# Reading a nanobody interface on DNA polymerase III subunit psi

The surface covered by this nanobody was a largely helical patch of DNA polymerase III subunit psi from Ferrimonas balearica, where leucines and a tryptophan lay among charged and polar side chains. Every structure and every change in binding described here was computed, and none was measured.

Target sequence: MTTLTPRQQAALEQMGIRPVALRRPKVPLALIHPADMALEQTQLARDLLLLLEQSLEQCPVAHSENEMPAHRYWVMGTPRPGSATHLFTPRLDKPLSVDDKRRIWRSLQRWL

Starting nanobody: QVQLVESGGGVVQPGRSLRLSCAASGFGSEFLLEGWYRQAPGKQRELVAYINYDSSIIRYADSVKGRFTISRDNSKNTMYLQMNSLKPEDTAVYYCARLDMEELDKMYWGQGTQVTVSS

Structure prediction before any mutation:
Amino acid sequence: MTTLTPRQQAALEQMGIRPVALRRPKVPLALIHPADMALEQTQLARDLLLLLEQSLEQCPVAHSENEMPAHRYWVMGTPRPGSATHLFTPRLDKPLSVDDKRRIWRSLQRWL
Amino acid sequence: QVQLVESGGGVVQPGRSLRLSCAASGFGSEFLLEGWYRQAPGKQRELVAYINYDSSIIRYADSVKGRFTISRDNSKNTMYLQMNSLKPEDTAVYYCARLDMEELDKMYWGQGTQVTVSS
């Protein structure tokens, strides 16, 4: 894979040009969570990832989808209906209501 | 007090079969998912198979497809794993796990049962 030299990249950045040839490949799953959530200490998140055959160590973490091109996104903190490409849950480091749990399960089923 | 208890592990020769059981107690009869995981020494715990309450969702890891069958007897609150054509690479501690309807704060795990496949 050919990459720009440091000199070439610096010149493009000074001109405000992002090199188009440096496209990041999509990852299988990205985790999007609020900045103040201690995701690494959230046991339910680890357990659900294990169910999805993933681990926290394997999944890139970001605070918005724009930061991380991925095939699928698990977005925490913004409850919405899920899809084949998006799993929306509340933040998992706080207590969940019965309705939250059912919503998580319904959304998760699409990925299972 | 909720509990998952595995049984049925043992030492068997390659090509033979074992049937594991996972009895759930202290839980209600309904759950979101139950499954089997396994962990070999020095390796991460990995999914083997899972099943939902009405058996409408069943999934197997690629390494066990066609050899293992997961099932449930809901009247006994017991999950099973029929393991056929066992290979040395199936050697591991097998754990049952439950994602419960009312206790969705984590998955619950059993103590594990050892399966050893060797001649």

Residues are numbered sequentially along each chain, not by an antibody scheme. In the starting model, the nanobody met the target with its binding loops (CDR1, CDR2 and CDR3) and part of its framework. Each variant was made from the working design, the best up to that point, and compared with it.

## 1. Leu99 to Lys

Leu99, in the binder's CDR3, rested against target Leu48. Replacing it with lysine was predicted to weaken binding, and the starting design was retained. The variant had no reliable bound model, but a charge was probably a poor neighbor for the target's leucine.

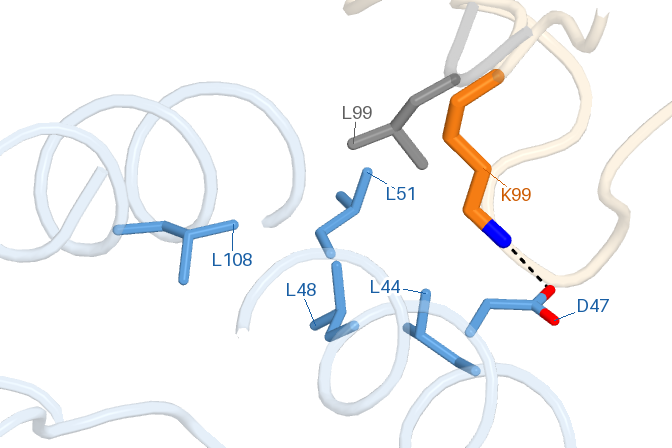
Binder Leu99 to Lys, with the old side chain in gray, the new one in orange, and target Leu44, Asp47, Leu48, Leu51 and Leu108 in blue. Throughout, dashed lines are the polar contacts of just the one model drawn; a bond that most other predictions lack is treated as absent in the text.

## 2. Leu32 to Trp and Asp105 to Trp

Tryptophan replaced both binder Leu32, which lay against target Trp105, and binder Asp105, which grazed target Leu44. The pair was computed to be unfavorable and was dropped. The variant could not be placed with confidence. Crowding by either large ring was a possible cause.

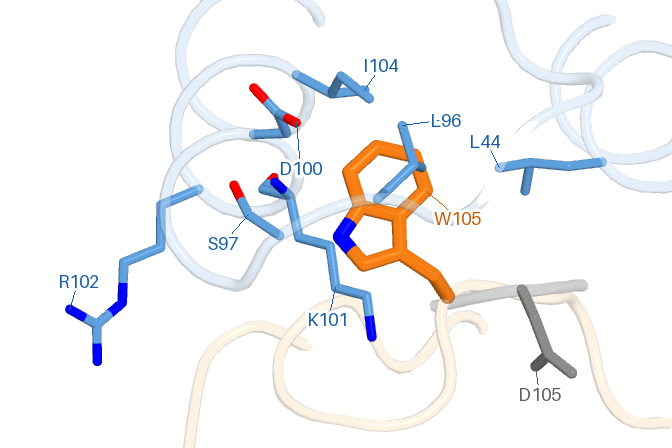
Binder Asp105 to Trp, overlaid on the earlier design's pose, near target Leu44, Leu96, Lys101 and Ile104.

## 3. Leu99 to Ser

Binder Leu99, the neighbor of target Leu48, became a small, polar serine. This substitution was predicted to weaken binding, so leucine stayed. No dependable structure emerged. Since serine and lysine differ in size and charge yet both fared worse, the position seemed to prefer a nonpolar side chain.

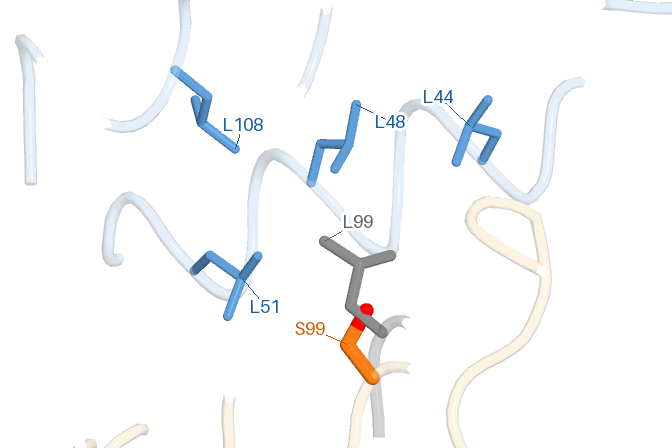
Binder Leu99 to Ser, beside target Leu44, Leu48, Leu51 and Leu108.

## 4. Met101 to Asp

Met101 in CDR3, which only brushed target Lys101, was changed to aspartate. The computed effect was unfavorable, and methionine was kept. The variant's placement was uncertain. One reading is that stripping water from a carboxylate cost more than any attraction to the lysine returned.

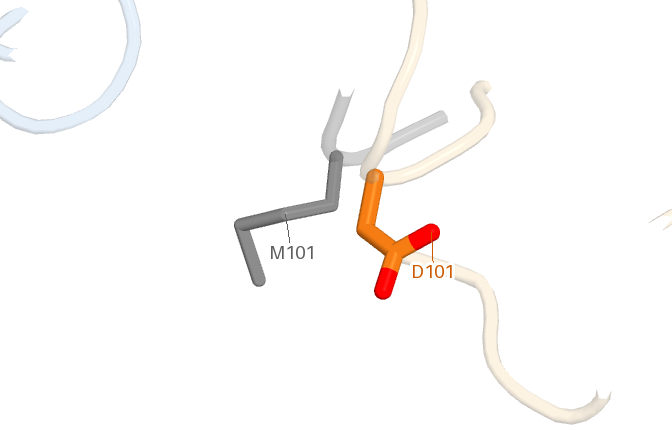
Binder Met101 to Asp, with no target residue close enough to be drawn.

## 5. Met101 to Val

The same methionine, lightly touching target Lys101, was exchanged for valine. Predicted binding was essentially unchanged, and the working design stayed as it was. Valine leaned on target Arg102, while binder Leu99 lost its contact with target Leu48 and binder Leu104 lost its contact with target Lys101. The gain and losses may have canceled.

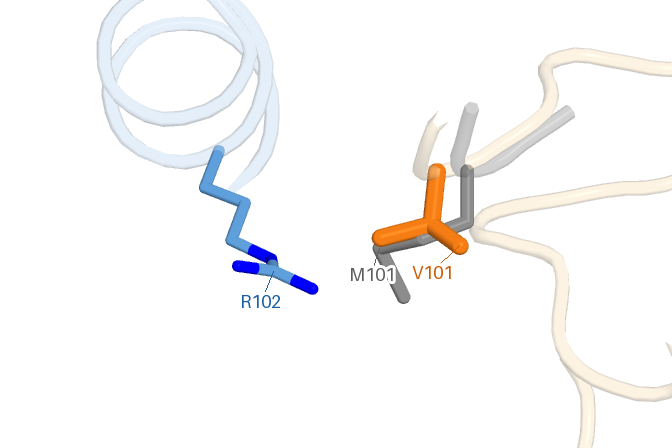
Binder Met101 to Val, next to target Arg102.

## 6. Asn52 to Tyr

Asn52 in CDR2 had no consistent contact with the target. A tyrosine there was computed to be unfavorable and was not adopted. With no contact to lose and no trustworthy model of the variant, the result went unexplained.

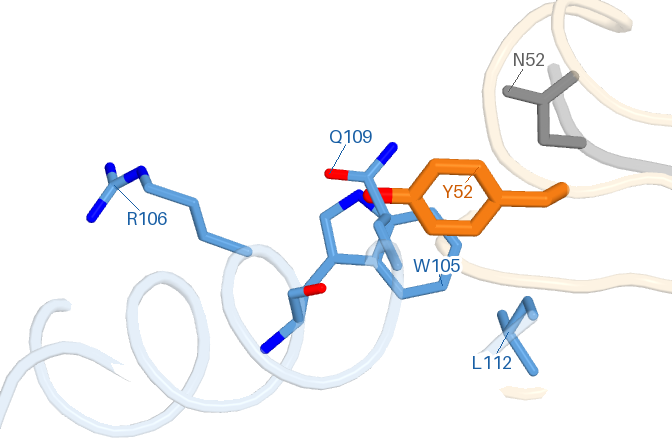
Binder Asn52 to Tyr, overlaid on the earlier design's pose, with target Trp105, Arg106, Gln109 and Leu112.

## 7. Leu32 to Val and Arg59 to Tyr

Binder Leu32, against target Trp105, was shortened to valine, and binder Arg59, which formed a salt bridge with target Glu53, became tyrosine. Together they were predicted to weaken binding, and neither was kept. The bound arrangement was unresolved. Tyrosine cannot supply arginine's positive charge, although the shorter reach of valine could also have mattered.

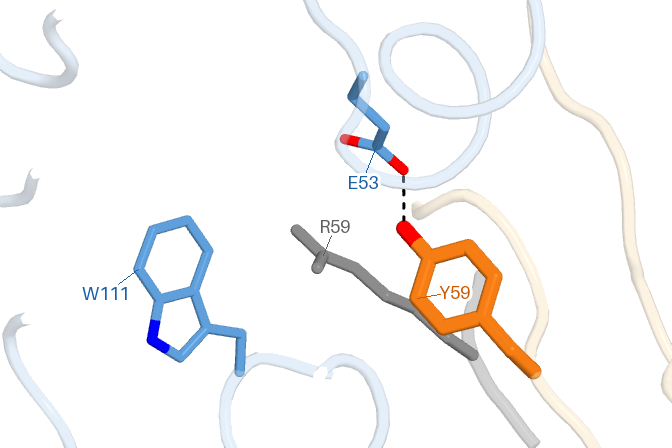
Binder Arg59 to Tyr, with target Glu53 and Trp111.

## 8. Glu103 to Leu

Glu103 in CDR3, which lacked a stable partner on the target, was replaced by leucine. This was predicted to strengthen binding greatly, and the variant became the working design.

Leu103 found no stable partner either, but the adjacent binder Leu104 gained a contact with target Leu44. Removing the charge may have let the loop settle closer to the nonpolar surface, though the contacts only partly explained so large an effect. A residue can evidently matter without steadily touching the target.

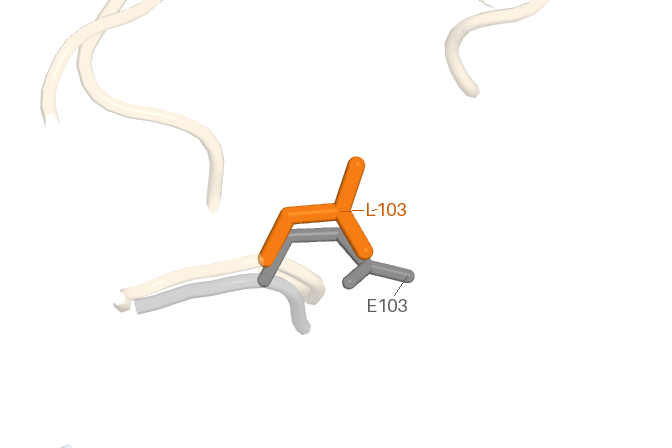
Binder Glu103 to Leu, with no target residue near enough to be shown.

## 9. Glu102 to Leu and Asp105 to Ile

Binder Glu102, which made a backbone hydrogen bond to target Lys101, became leucine, and binder Asp105, at the edge of target Leu44, became isoleucine. The combination was computed to be favorable, and both substitutions were carried forward.

The new residues touched the target just as the old ones had. Elsewhere, binder Phe31 gained contacts with target Arg102 and Trp105, and binder Ile57 reached target Leu112. Binder Leu32, Leu99 and Leu104 parted from target Trp105, Leu48 and Leu44, respectively. A less acidic CDR3 may have seated the nanobody differently, but neither substitution could be credited alone.

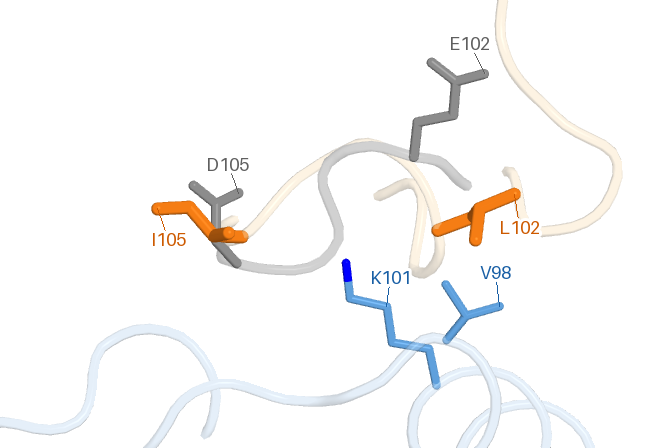
Binder Glu102 to Leu and Asp105 to Ile, with target Val98 and Lys101.

## 10. Ile57 to Thr and Arg59 to Tyr

In CDR2, Ile57 lay against target Gln109 and Leu112, and Arg59 paired with target Glu53. Changing them to threonine and tyrosine, respectively, was predicted to weaken binding severely, so the working design stood. No convincing complex was obtained. The pair probably sacrificed nonpolar contact along with the salt bridge.

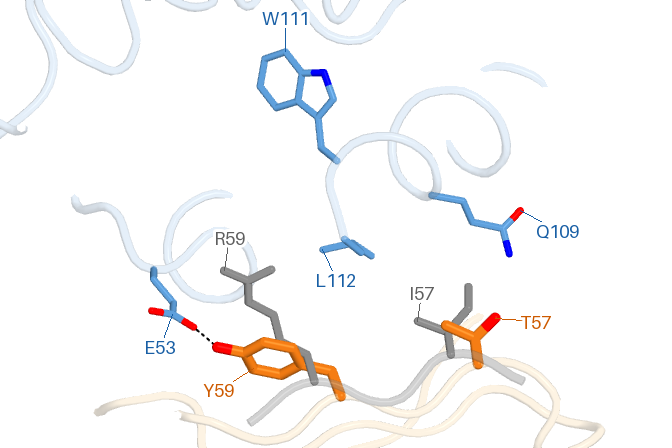
Binder Ile57 to Thr and Arg59 to Tyr, with target Glu53, Gln109, Trp111 and Leu112.

## 11. Tyr50 to Val and Arg59 to Glu

Valine replaced binder Tyr50, which covered target Leu51 and Leu112, and glutamate replaced binder Arg59, the partner of target Glu53. The outcome was computed to be strongly unfavorable, and the variant was set aside. Its position on the target was uncertain. Like charges may have repelled each other at Glu53, and valine may have left the leucines uncovered.

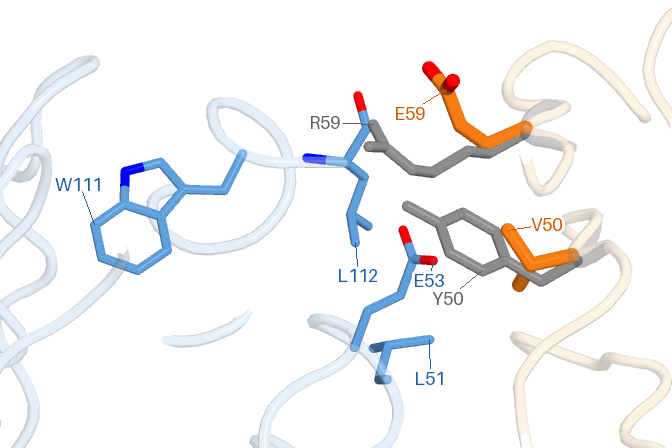
Binder Tyr50 to Val and Arg59 to Glu, overlaid on the earlier design's pose, with target Leu51, Glu53, Trp111 and Leu112.

## 12. Phe31 to Asp and Met101 to Phe

Phe31 in CDR1, in contact with target Arg102 and Trp105, became aspartate. Binder Met101, which by now rested on target Ile104 and Trp105, became phenylalanine. These substitutions were predicted to strengthen binding, and both entered the working design.

Asp31 held on to target Trp105 only, whereas Phe101 spanned target Leu48, Ile104, Trp105 and Leu108. Binder Leu103 gained a backbone hydrogen bond to target Lys101, and binder Leu104 reached target Leu44 and Leu96. The ring plausibly filled a hydrophobic hollow between helices, although its contribution was not separated from that of Asp31.

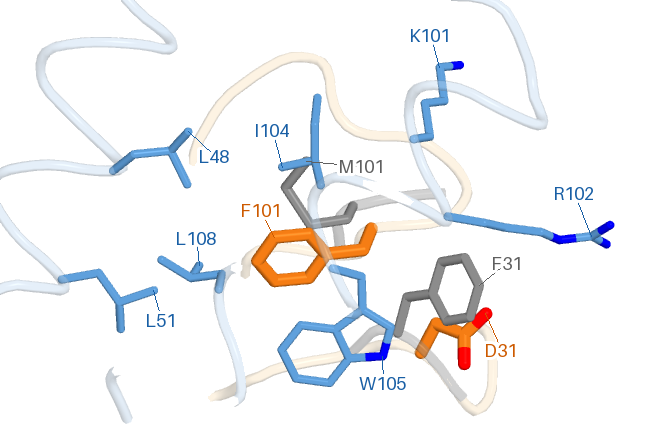
Binder Phe31 to Asp and Met101 to Phe, with target Leu48, Arg102, Ile104, Trp105 and Leu108.

## 13. Leu104 to Pro

Binder Leu104 sat among target Leu44, Leu96, Lys101 and Ile104. Proline in its place was computed to be unfavorable, and leucine remained.

Proline merely skimmed target Lys101, and binder Phe101 lost touch with target Leu48 and Leu108. New contacts from binder Leu99 to target Leu48, and from binder Ile105 to target Leu44 and Lys101, apparently did not compensate. Proline's short reach and constrained backbone may have reshaped the loop.

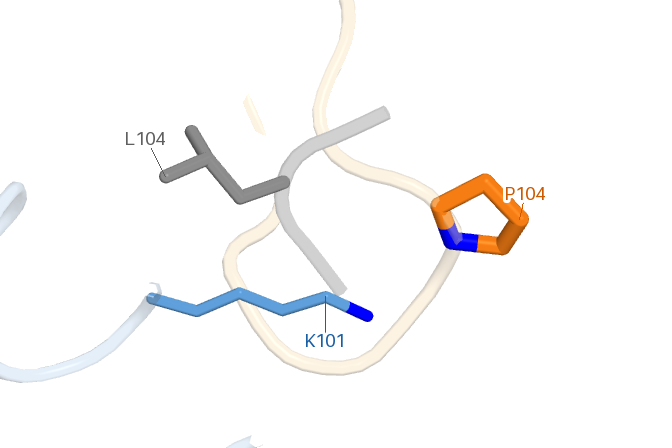
Binder Leu104 to Pro, with the earlier binder overlaid on the variant's pose, beside target Lys101.

## 14. Arg59 to Lys and Phe101 to Leu

Binder Arg59, bridged to target Glu53, became lysine, while binder Phe101, lodged among target Leu48, Ile104, Trp105 and Leu108, became leucine. Binding was predicted to weaken sharply, and the pair was rejected.

Lysine preserved the salt bridge, but Leu101 retained only target Trp105, and binder Leu104 lost target Leu96. This pointed to the missing ring as the likelier cause, without ruling out a cost from lysine.

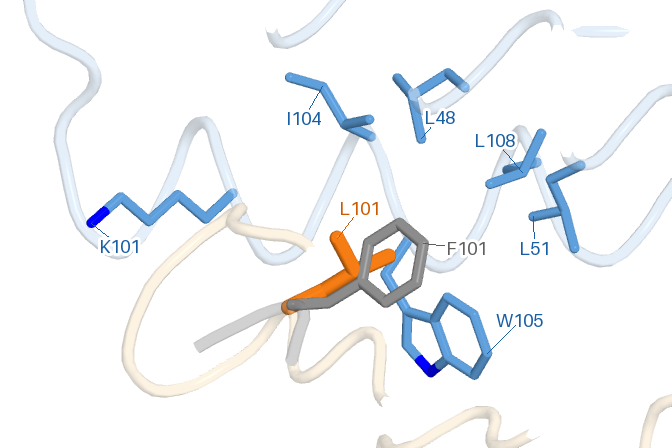
Binder Phe101 to Leu, with target Leu48, Leu51, Lys101, Ile104, Trp105 and Leu108.

## 15. Met107 to Arg

Met107 in CDR3 lay along target Asp47 and made a backbone hydrogen bond to it. Substituting arginine was computed to be highly unfavorable, so methionine stayed. There was no reliable model to inspect. Although an aspartate was close, the target leucines around it may have made a poor setting for a bulky charged group.

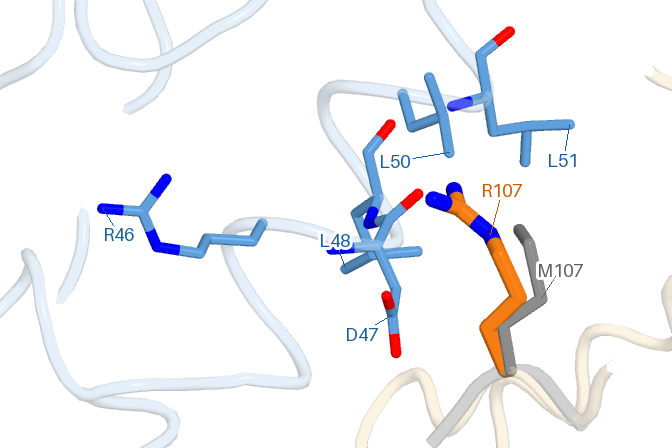
Binder Met107 to Arg, overlaid on the earlier design's pose, with target Arg46, Asp47, Leu48, Leu50 and Leu51.

## 16. Arg59 to Tyr and Phe101 to Leu

Tyrosine took the place of binder Arg59, opposite target Glu53, and leucine that of binder Phe101, amid target Leu48, Ile104, Trp105 and Leu108. A large weakening of binding was predicted, and the working design was left unchanged. The variant could not be positioned reliably. Loss of the salt bridge and loss of the ring could each have contributed.

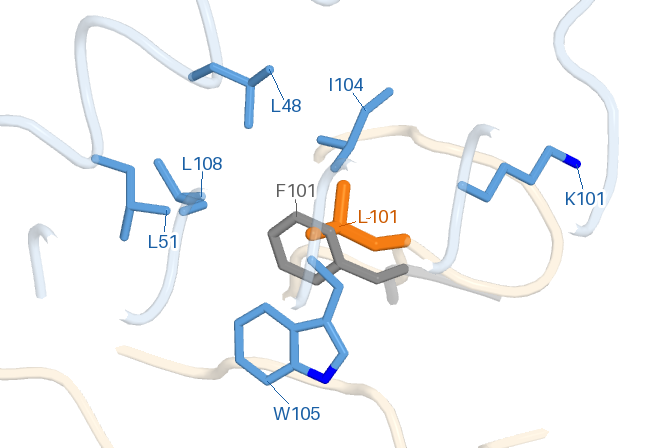
Binder Phe101 to Leu, overlaid on the earlier design's pose, with target Leu48, Ile104, Trp105 and Leu108.

## 17. Asp31 to Glu and Leu104 to Val

Binder Asp31, against target Trp105, was lengthened to glutamate. Binder Leu104, touching target Leu44, Leu96, Lys101 and Ile104, was shortened to valine. The variant was computed to be unfavorable and was not carried forward.

Glu31 kept the Trp105 contact and added a salt bridge to target Arg102, and binder Ile105 met target Leu44 and Lys101. Val104, however, made no lasting contact. The lost leucine packing probably outweighed the gains, in keeping with the proline result.

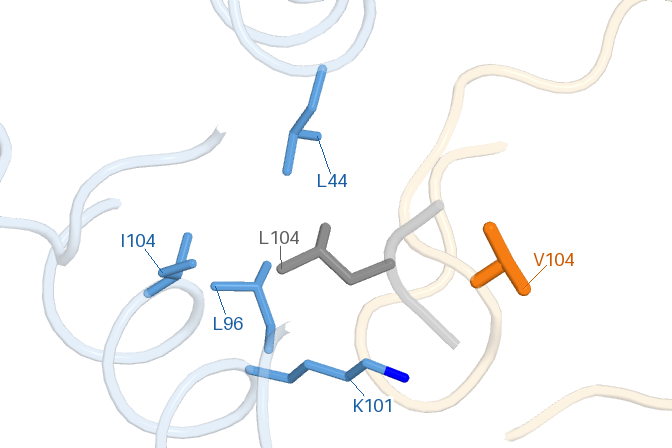
Binder Leu104 to Val, with target Leu44, Leu96, Lys101 and Ile104.

## The final design and what the target wants

Variant 12 was the best overall, carrying Phe31 to Asp, Met101 to Phe, Glu102 to Leu, Glu103 to Leu and Asp105 to Ile. Its interface was modeled with confidence, and its predicted binding was far more favorable than that of the starting nanobody.

Final nanobody: QVQLVESGGGVVQPGRSLRLSCAASGFGSEDLLEGWYRQAPGKQRELVAYINYDSSIIRYADSVKGRFTISRDNSKNTMYLQMNSLKPEDTAVYYCARLDFLLLIKMYWGQGTQVTVSS

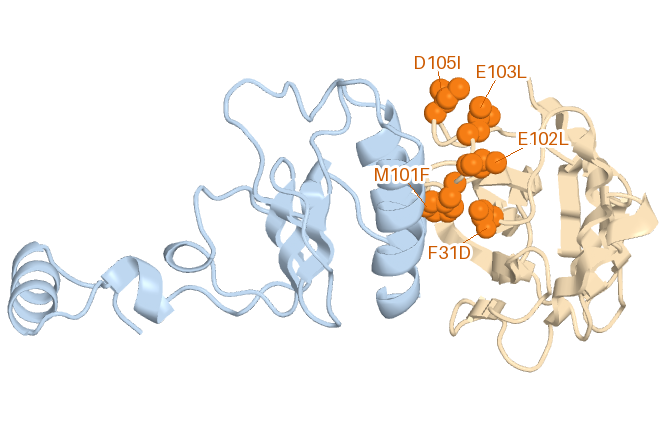
The whole final complex, with the target in pale blue, the binder in pale orange, and side chains that differ from the start as orange spheres.

The predictions favored a hydrophobic CDR3, with phenylalanine at binder position 101 reaching target Leu48, Ile104, Trp105 and Leu108, and leucine at binder position 104 reaching target Leu44 and Leu96. They also favored nonpolar over acidic residues at binder position 103 and, tested jointly, at 102 and 105. Backbone hydrogen bonds from binder Leu103 to target Lys101 and from binder Met107 to target Asp47 tied the loop to the surface.

In CDR2, they favored keeping a positive Arg59 opposite target Glu53, with the large side chains of Tyr50 and Ile57 against target Leu112, although none of these was changed alone. Binder Asp31 and Leu33 met target Trp105, framework Tyr37 and Trp109 covered target Leu50, and framework Leu47 touched target Glu53. Of this last group, only position 31 was varied.

The changes to avoid in the binder, by these predictions, were charged or polar residues at 99, aspartate at 101, arginine at 107, tyrosine at 52 and proline at 104. Leucine for Phe101, valine for Leu104 and replacements of Leu32 were also disfavored, though only in combinations. Overall, the models favored fitting the target's nonpolar surface closely over adding charges beside its charged residues.